User: The target is bifunctional AAC/APH.

Target sequence: MLVYEAGPITVRELEEKDEWSLASWLSNPDVLQYYGGRDHPHDVERVREHFYVDDDETRCIIEYEGKPIGYIQFYLLDEETLGEYGYGGSDSGGRTFATDQFIGKPDYWNRGIGTKLVTSMVDYLVFQRQADRIVMDPQAWNERAIACYEKCGFRKVRLLEKHEQHEGELRDCWIMEYRAERN

Starting minibinder sequence: SFEEKHKELLQKLIDVFVEYGEEEQEKEAIRIVNALSEEEKKEFLKEVHDIMGDEFSKVFQELFKAVNVSEEEKKEIQRSIQNILIKLWIEQNK

In silico complex, binder last:
């Protein structure tokens, strides 16, 4: 099902056939070093187990000029997950979405596509899904991703020390936030 | 093209799943791929990895025209072969 279009970018919901694209992307060490870890390559069974799950995530394929090139997921945070991001109490109001994404074909890196994707996803969530806030938790060492998100209006708001296991180490993560402008 | 270059190898892999018992199929498929020279195996696995998805599925649709099994069996054979090839690709890149 189509989620949105933005120029050459199309975002559509995950389909059964996409298991092979995901397995291809997540068995490429160049991709894995930034997403999931090179110690956890995916065959199709692992893809099915992790991506074809009945949960609250909206799981999508990114197409560029009609070609599948990557993956994006998002979900509306509930009270428990808001707390995990540090948004408890008076800071828990409104609609907060979390997102996670990657471009699975390295030939498409460093062409401004990531910026267009993040900007278009923000516009979709704000205007079509009524997001008040959008959050991400990139690993702190991933300077390229963080720079891309900052360029798109995200800001670092909290450091979560030793938050995520990655390639045998616990990695610090930045909580990065975009706030929808009102008025 | 990928199909022309690897038609015989891919047909051999399909034949394993048609002709062999379930407990022998994966072992024999792996043996066939590993019988390639190291250079041929690296090239094949990289090419499979590069086209995995819609393009690879179209190759199987053409190869299955000569195979008399049900549509469900075709789907399962394709999935089994693709999964084996991904696992071999992963092993090669350790």
């Amino acid at each position: 099902m189509l989620v949105y279009e933005a120029g050459p970018i199309t975002v559509r919901e995950l389909e059964e056939k996409d298991e092979w694209s995901l397995a291809s992307w997540l068995s490429n060490p160049d991709v894995l070093q930034y997403y999931g870890g090179r110690d956890h390559p995916h065959d199709v069974e692992r893809v099915r187990e992790h991506f074809y799950v009945d949960d609250d995530e909206t799981r999508c394929i990114i197409e560029y000029e009609g070609k599948p090139i990557g993956y994006i997921q998002f979900y509306l945070l509930d009270e428990e997950t808001l707390g995990e991001y540090g948004y408890g109490g008076s800071d828990s109001g409104g609609r907060t979405f979390a997102t996670d994404q990657f471009i699975g074909k390295p030939d498409y890196w460093n062409r401004g596509i990531g910026t267009k994707l993040v900007t278009s996803m923000v516009d979709y969530l704000v205007f079509q899904r009524q997001a008040d806030r959008i959050v991400m938790d990139p690993q702190a060492w991933n300077e390229r991703a963080i720079a891309c998100y900052e360029k798109c209006g995200f800001r670092k708001v909290r450091l979560l020390e030793k938050h995520e296991q990655h390639e045998g180490e616990l990695r610090d993560c930045w909580i990065m936030e975009y706030r929808a402008e009102r008025n | 093209s990928f199909e022309e270059k690897h038609k015989e190898l891919l047909q051999k892999l399909i034949d394993v799943f048609v002709e062999y018992g379930e407990e022998e199929q994966e072992k024999e498929a792996i043996r066939i791929v590993n019988a390639l020279s190291e250079e041929e195996k690296k090239e094949f696995l990289k090419e499979v990895h590069d086209i995995m998805g819609d393009e690879f599925s179209k190759v199987f649709q053409e190869l299955f025209k000569a195979v008399n099994v049900s549509e469900e069996e075709k789907k399962e054979i394709q999935r089994s072969i693709q999964n084996i090839l991904i696992k071999l690709w992963i092993e090669q890149n350790k």

Model: Every structure and outcome here comes from computational prediction, with nothing measured in an assay.

User: What happens with glutamate in place of the binder's Gln92?

Model: This replacement is predicted to be tolerated, with no real change, so the starting design remains the running best. Position 92, in helix 5, makes no lasting contact with the target as either residue. Elsewhere, binder Asp54 loses its salt bridge to target Lys17 and binder Arg79 stops resting against target Arg48, at no apparent cost.

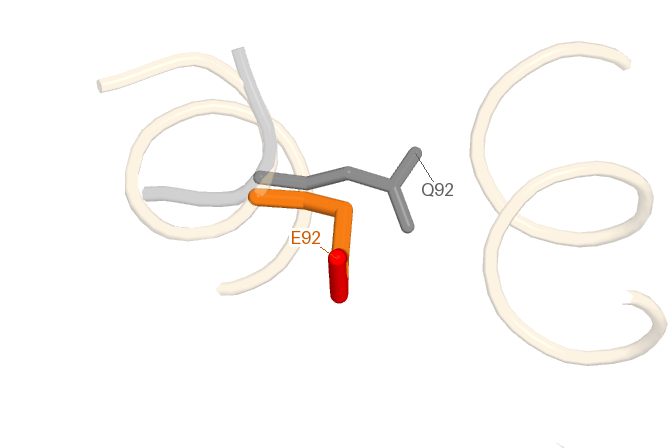
Glutamate in place of binder Gln92, with the old side chain gray and the new one orange; target residues, blue in close-ups, are too distant to appear here. Each close-up shows one of several predicted models, with close polar atoms joined by dashes; the text counts only contacts that most of the models share.

User: How about alanine in place of Arg79, together with histidine in place of Ile90?

Model: The pair is computed to be unfavorable and is dropped. Both positions are in helix 5. Arg79 forms salt bridges with target Glu16 and Glu19 and lies against Trp20 and Arg48, while Ile90 fits against target Ser27, Pro41 and Asp43. The variant cannot be placed reliably on the target, so its contacts are unknown, and the blame cannot be divided between the replacements.

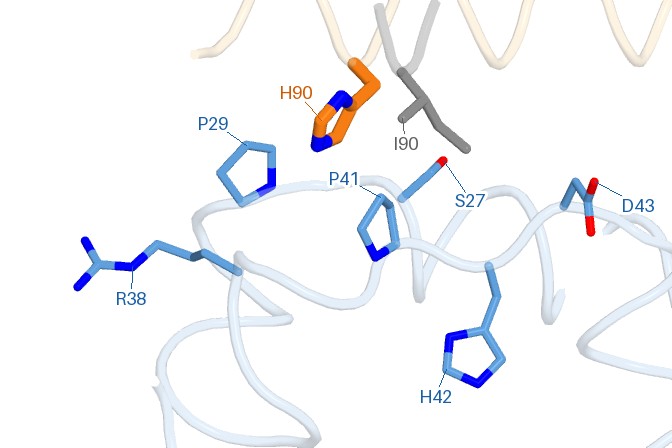
Histidine in place of binder Ile90, with target residues including Ser27, Pro41 and Asp43.

User: What does leucine in place of Phe56 do?

Model: It is predicted to be highly advantageous, and this variant becomes the running best. Neither side chain at this helix 4 position holds a contact with the target. Farther away, binder Lys87 gains a salt bridge to target Glu45, and binder Arg79 loses its packing against target Arg48. A smaller hydrophobic residue may let the binder's helices settle differently, but the contacts do not explain so large a gain.

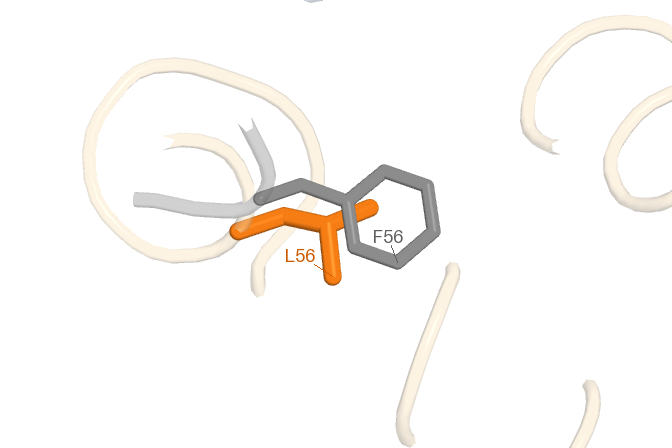
Leucine in place of binder Phe56, with no target residue near enough to show.

User: And isoleucine in place of Gly53, plus tyrosine in place of Lys87?

Model: Together they are predicted to be severely damaging, and neither is kept. Gly53, in a loop, only grazes target Trp20 and Ser21, whereas isoleucine presses against Ser21, Trp25 and Pro68. In helix 5, tyrosine gives up lysine's packing on target Asp43 and its salt bridge to Glu45, while binder Ile86 gains contact with target Trp20. The loop may need glycine's flexibility, or the lost contacts at position 87 may matter more; this variant cannot separate the two.

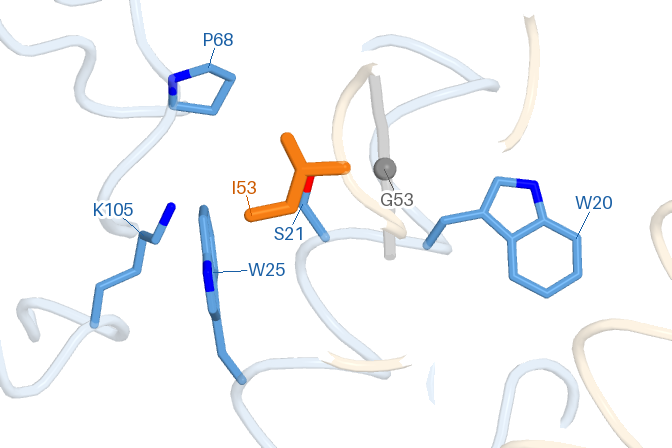
Isoleucine in place of binder Gly53, with target Trp20, Ser21, Trp25, Pro68 and Lys105.

User: What about asparagine in place of His49 and tyrosine in place of Trp89?

Model: This combination is computed to be favorable, so both join Leu56 in the running best. In helix 3, Asn49 keeps histidine's packing on target Ser24 and its hydrogen bond to Ser27, though here it lacks the hydrogen bonds to Ser24 and the contact with Asn28. In helix 5, Tyr89 lies against target Ser27, where tryptophan bonds to the backbone.

Elsewhere, the backbone of binder Asp50 gains a hydrogen bond to target Lys105, binder Ile86 meets target Trp20, and binder Lys87 loses its salt bridge to target Glu45. The smaller side chains may seat the binder better, but this variant alone credits neither one.

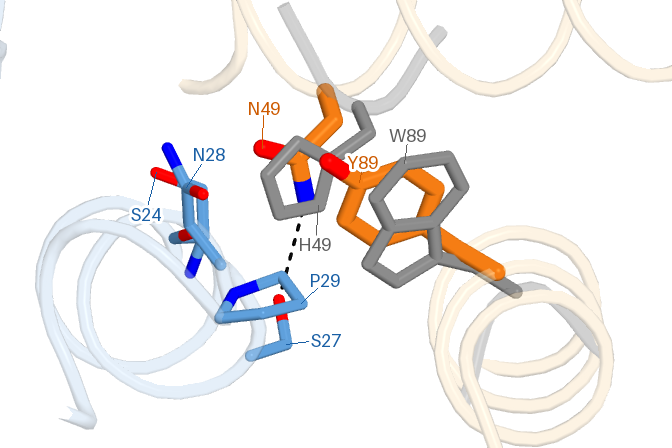
Asparagine in place of binder His49 and tyrosine in place of binder Trp89, with target Ser24, Ser27, Asn28 and Pro29.

User: How does valine in place of Ile90 fare?

Model: Valine is computed to be strongly unfavorable, so Ile90 stays. From helix 5, isoleucine reaches target Ser27, Pro41 and Asp43. Valine, one carbon smaller, retains only Pro41, and binder Lys87 also comes away from target Asp43. Both side chains are hydrophobic and beta-branched, which suggests that isoleucine's extra reach is what matters.

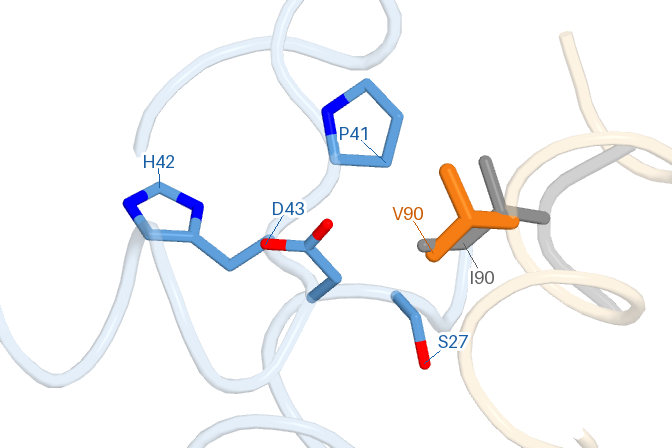
Valine in place of binder Ile90, with target Ser27, Pro41, His42 and Asp43.

User: What comes of histidine in place of Lys87?

Model: The replacement is predicted to be advantageous and is carried into the running best. At this helix 5 position, lysine simply rests against target Asp43. Histidine preserves that contact and adds a hydrogen bond to the same residue. Its ring is a less flexible donor than lysine's long chain, which plausibly suits the nearby aspartate.

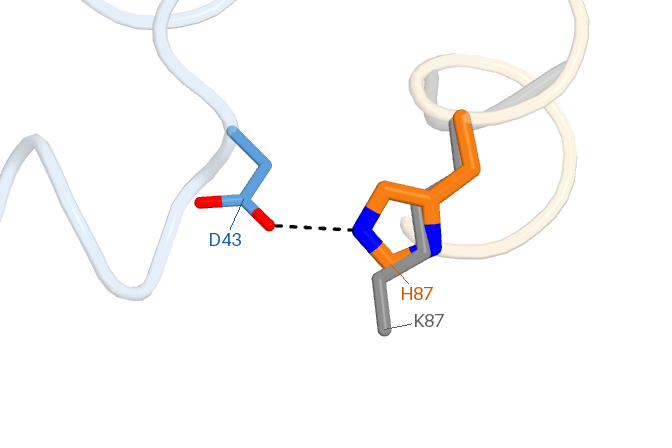
Histidine in place of binder Lys87, beside target Asp43.

User: And leucine in place of Arg79?

Model: That is predicted to be damaging, and the running best keeps arginine. Leucine maintains this helix 5 contact with target Trp20 but cannot form the salt bridge to Glu19. It also removes a positive charge from beside target Arg48, so the salt bridge seems to be worth more than relief from that repulsion.

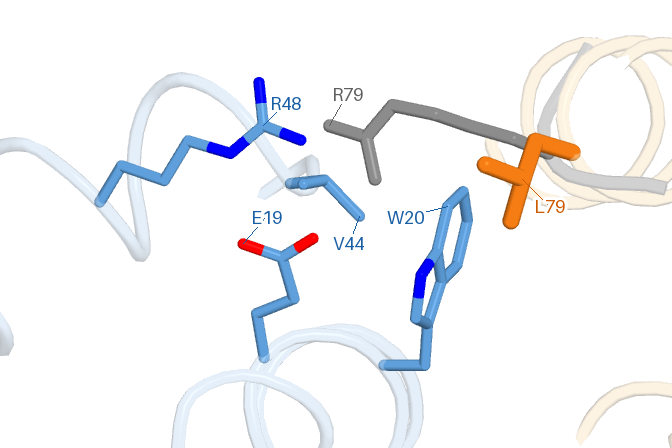
Leucine in place of binder Arg79, with target Glu19, Trp20, Val44 and Arg48.

User: What is the effect of tyrosine in place of Asn93?

Model: The variant is computed to be unfavorable and is set aside. Near the end of helix 5, both residues sit against target Pro29. Aromatic rings often pair well with proline, but this one finds no additional partner, and the contacts do not account for the loss.

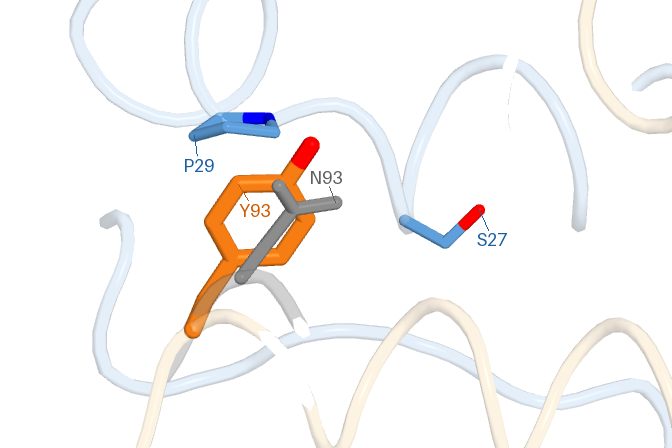
Tyrosine in place of binder Asn93, with target Ser27 and Pro29.

User: How about glutamate in place of Asn83?

Model: Glutamate is predicted to be tolerated, about level with the running best, which stays as it is. Asn83, in helix 5, only brushes target Trp20 and Val44. The longer glutamate makes fuller contact with Trp20, but that apparently brings no net benefit.

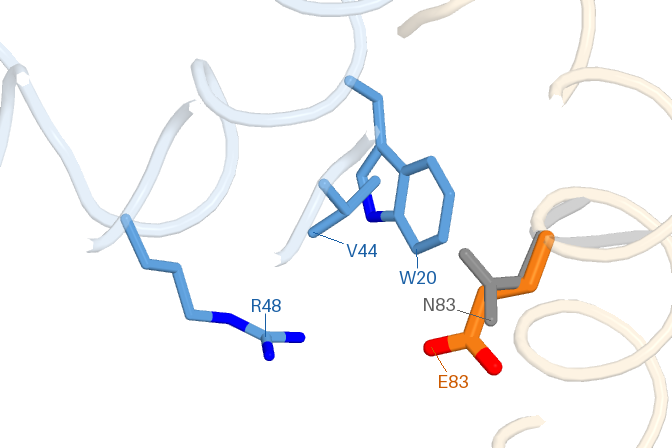
Glutamate in place of binder Asn83, with target Trp20, Val44 and Arg48.

User: What happens with methionine in place of Asn93?

Model: It is predicted to be severely damaging, so Asn93 is retained. Methionine touches target Pro29 just as asparagine does, leaving the size of the drop unexplained. Taken with the tyrosine result, it suggests that the end of helix 5 prefers a small polar residue to a larger, more hydrophobic one.

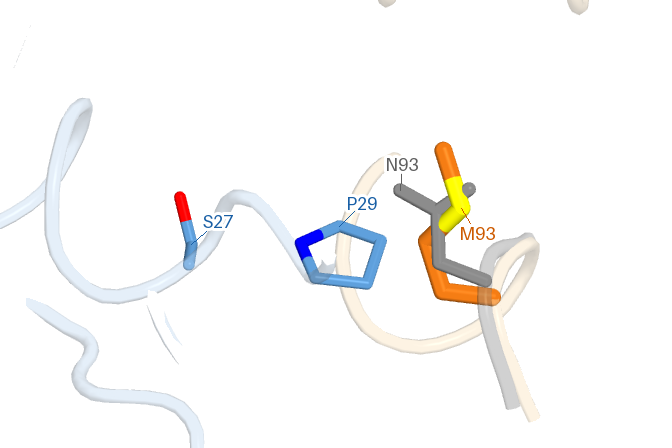
Methionine in place of binder Asn93, with target Ser27 and Pro29.

User: What does glutamine in place of Glu55 do?

Model: This helix 4 replacement is computed to be unfavorable and is not kept. Glu55 has only a glancing contact with target Lys67, and glutamine has no persistent one. The two side chains are similar in size, so the negative charge may be helping through a loose attraction to that lysine.

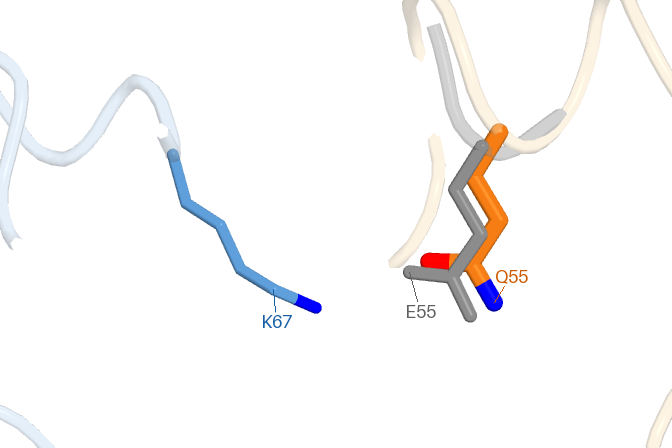
Glutamine in place of binder Glu55, with target Lys67.

User: Suppose glutamine in place of Glu55 comes with phenylalanine in place of Arg79?

Model: The pair is predicted to be damaging, leaving the running best unchanged. Gln55 again loses the faint contact with target Lys67. Phe79 spreads across target Trp20, Val44 and Arg48, and binder Ile86 picks up target Ala23, but the salt bridge to target Glu19 disappears. Since Gln55 is unfavorable alone, phenylalanine's own effect is uncertain; the added packing does not rescue the variant.

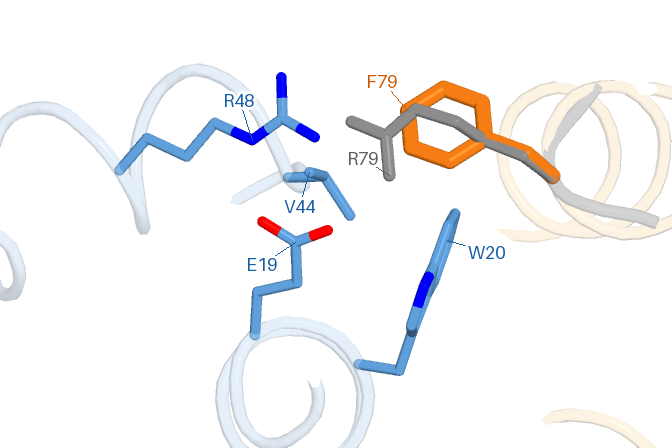
Phenylalanine in place of binder Arg79, with target Glu19, Trp20, Val44 and Arg48.

User: What about tryptophan in place of Tyr89, restoring the starting residue?

Model: Going back is computed to be unfavorable, so Tyr89 remains. Tyrosine now lies against target Ser27 and Asn28. Tryptophan keeps Ser27 and adds hydrogen bonding to it, including to its backbone, but loses Asn28. Binder Asn49 also loses its own hydrogen bond to target Ser27. Positions 49 and 89 may compete for that serine, with tyrosine leaving room for both.

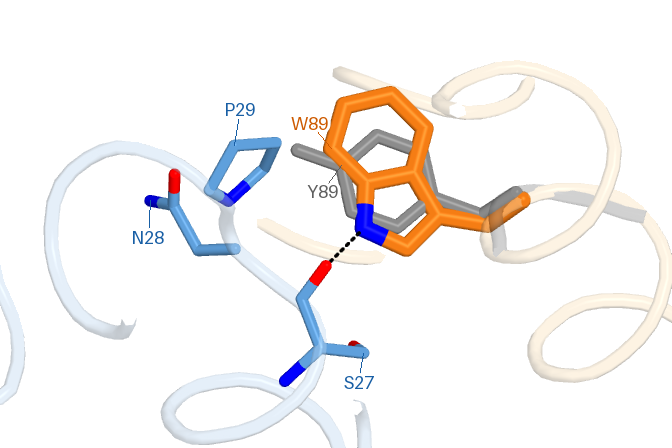
Tryptophan in place of binder Tyr89, with target Ser27, Asn28 and Pro29.

User: And lysine in place of the binder's Glu43?

Model: The charge reversal is predicted to be damaging and is discarded. Neither residue at this helix 3 position engages the target consistently, so the contacts offer no explanation. Longer-range electrostatics or a change within the binder could be responsible.

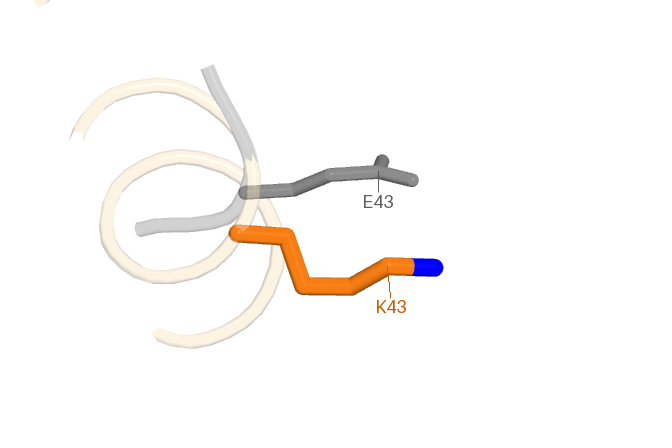
Lysine in place of binder Glu43, with no target residue close enough to draw.

User: How does histidine in place of Asn49 fare?

Model: This return to the starting residue is computed to be strongly unfavorable, and Asn49 stays. In the running best, asparagine rests on target Ser24 and hydrogen bonds to its backbone and to Ser27. Histidine does all that, adds another hydrogen bond to Ser24 and reaches target Asn28, yet binder Tyr89 loses its contact with target Ser27. The larger ring in helix 3 may gain its contacts at tyrosine's expense. The two reversions support both Asn49 and Tyr89 in the current design.

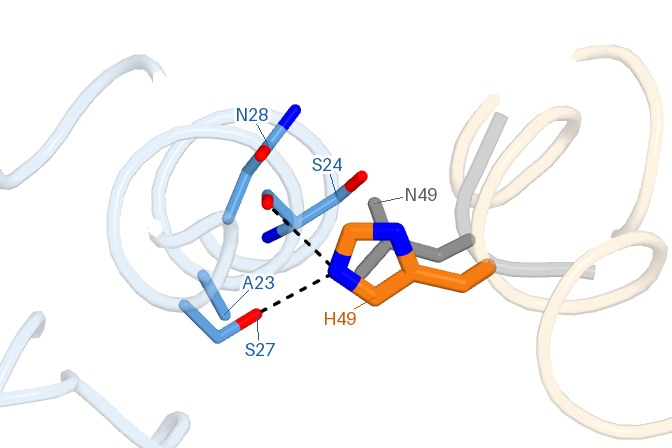
Histidine in place of binder Asn49, with target Ala23, Ser24, Ser27 and Asn28.

User: What about serine in place of Glu71, with glutamine in place of Asn93?

Model: These helix 5 replacements are predicted to be damaging together, and neither is adopted. Position 71 has no stable contact with the target before or after. Gln93 stays against target Pro29 and adds a hydrogen bond to the backbone of Ser27. The contacts do not explain the decline, which could come from either replacement.

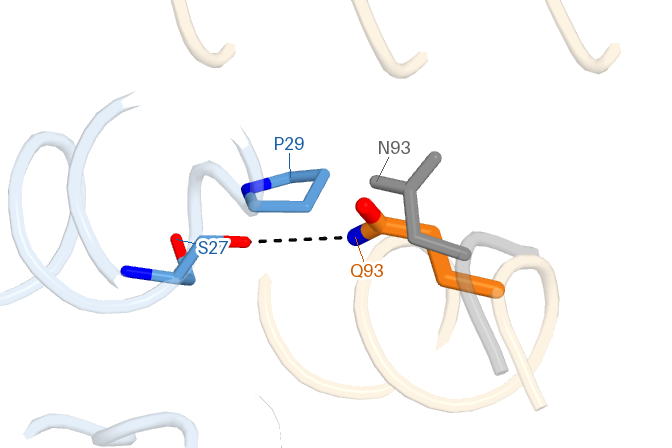
Glutamine in place of binder Asn93, with target Ser27 and Pro29.

User: What happens with glutamate in place of Asn49?

Model: Glutamate is computed to be unfavorable, so the running best stands. It still touches target Ser24 but loses the hydrogen bonds to that residue's backbone and to Ser27, while binder Asn83 gains contact with target Trp20. A likely reason is that asparagine's amide can donate a hydrogen bond to a backbone carbonyl, which a charged carboxylate cannot.

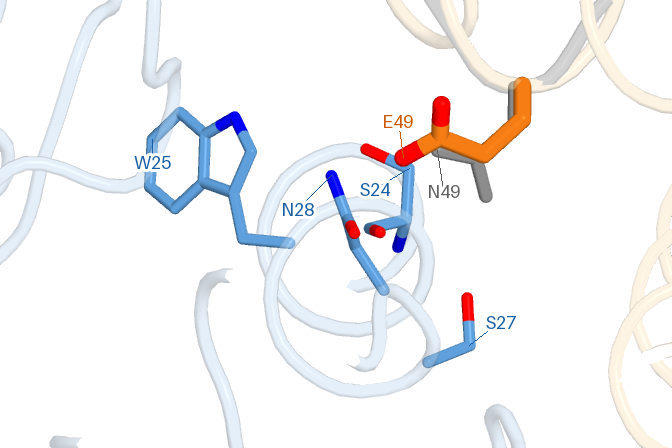
Glutamate in place of binder Asn49, with target Ser24, Trp25, Ser27 and Asn28.

User: Which design is best overall?

Model: It is the one with leucine in place of Phe56, asparagine in place of His49, tyrosine in place of Trp89 and histidine in place of Lys87. Together these are predicted to be highly advantageous over the start, and the interface is modelled with confidence.

Final sequence: SFEEKHKELLQKLIDVFVEYGEEEQEKEAIRIVNALSEEEKKEFLKEVNDIMGDELSKVFQELFKAVNVSEEEKKEIQRSIQNILIHLYIEQNK

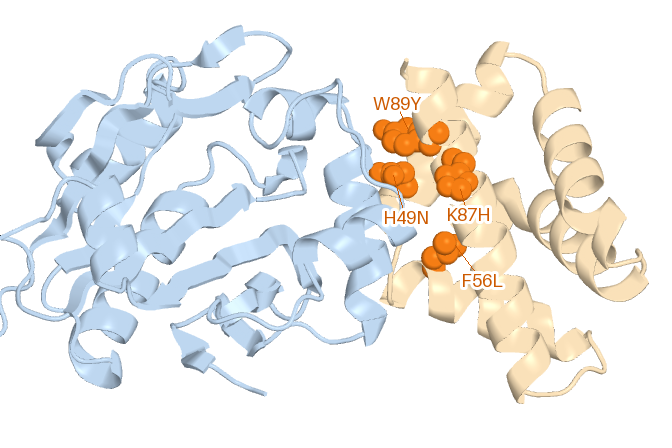
The whole final complex, with the target pale blue, the binder pale orange and the side chains that differ from the start as orange spheres.

User: What does this target want from a binder?

Model: The predictions favor an interface carried mainly by binder helix 5. Arg79 supplies a positive charge for target Glu19, His87 a hydrogen bond to target Asp43, and Tyr89 an aromatic ring against target Ser27 and Asn28. Ile90 provides the hydrophobic reach to span target Ser27, Pro41 and Asp43, while small, polar Asn93 sits beside target Pro29.

In helix 3, they favor a compact amide at position 49, bonding to target Ser24 and Ser27. Binder Met52, Arg79, Gln82 and Ile86 gather around target Trp20, and binder Asp54 and the Asp50 backbone engage target Lys17 and Lys105 respectively, though of these binder positions only 79 is varied. With little or no direct contact, the binder also does better with leucine at 56 and glutamate at 43 and 55.

The predictions argue against shortening Ile90, trading Arg79's charge for a hydrophobic side chain, or using histidine or glutamate at 49, tryptophan at 89, or tyrosine or methionine at 93. Isoleucine at 53 combined with tyrosine at 87 is also best avoided. Around target Ser27 especially, they favor side chains that preserve their neighbors' contacts over larger ones that make more of their own.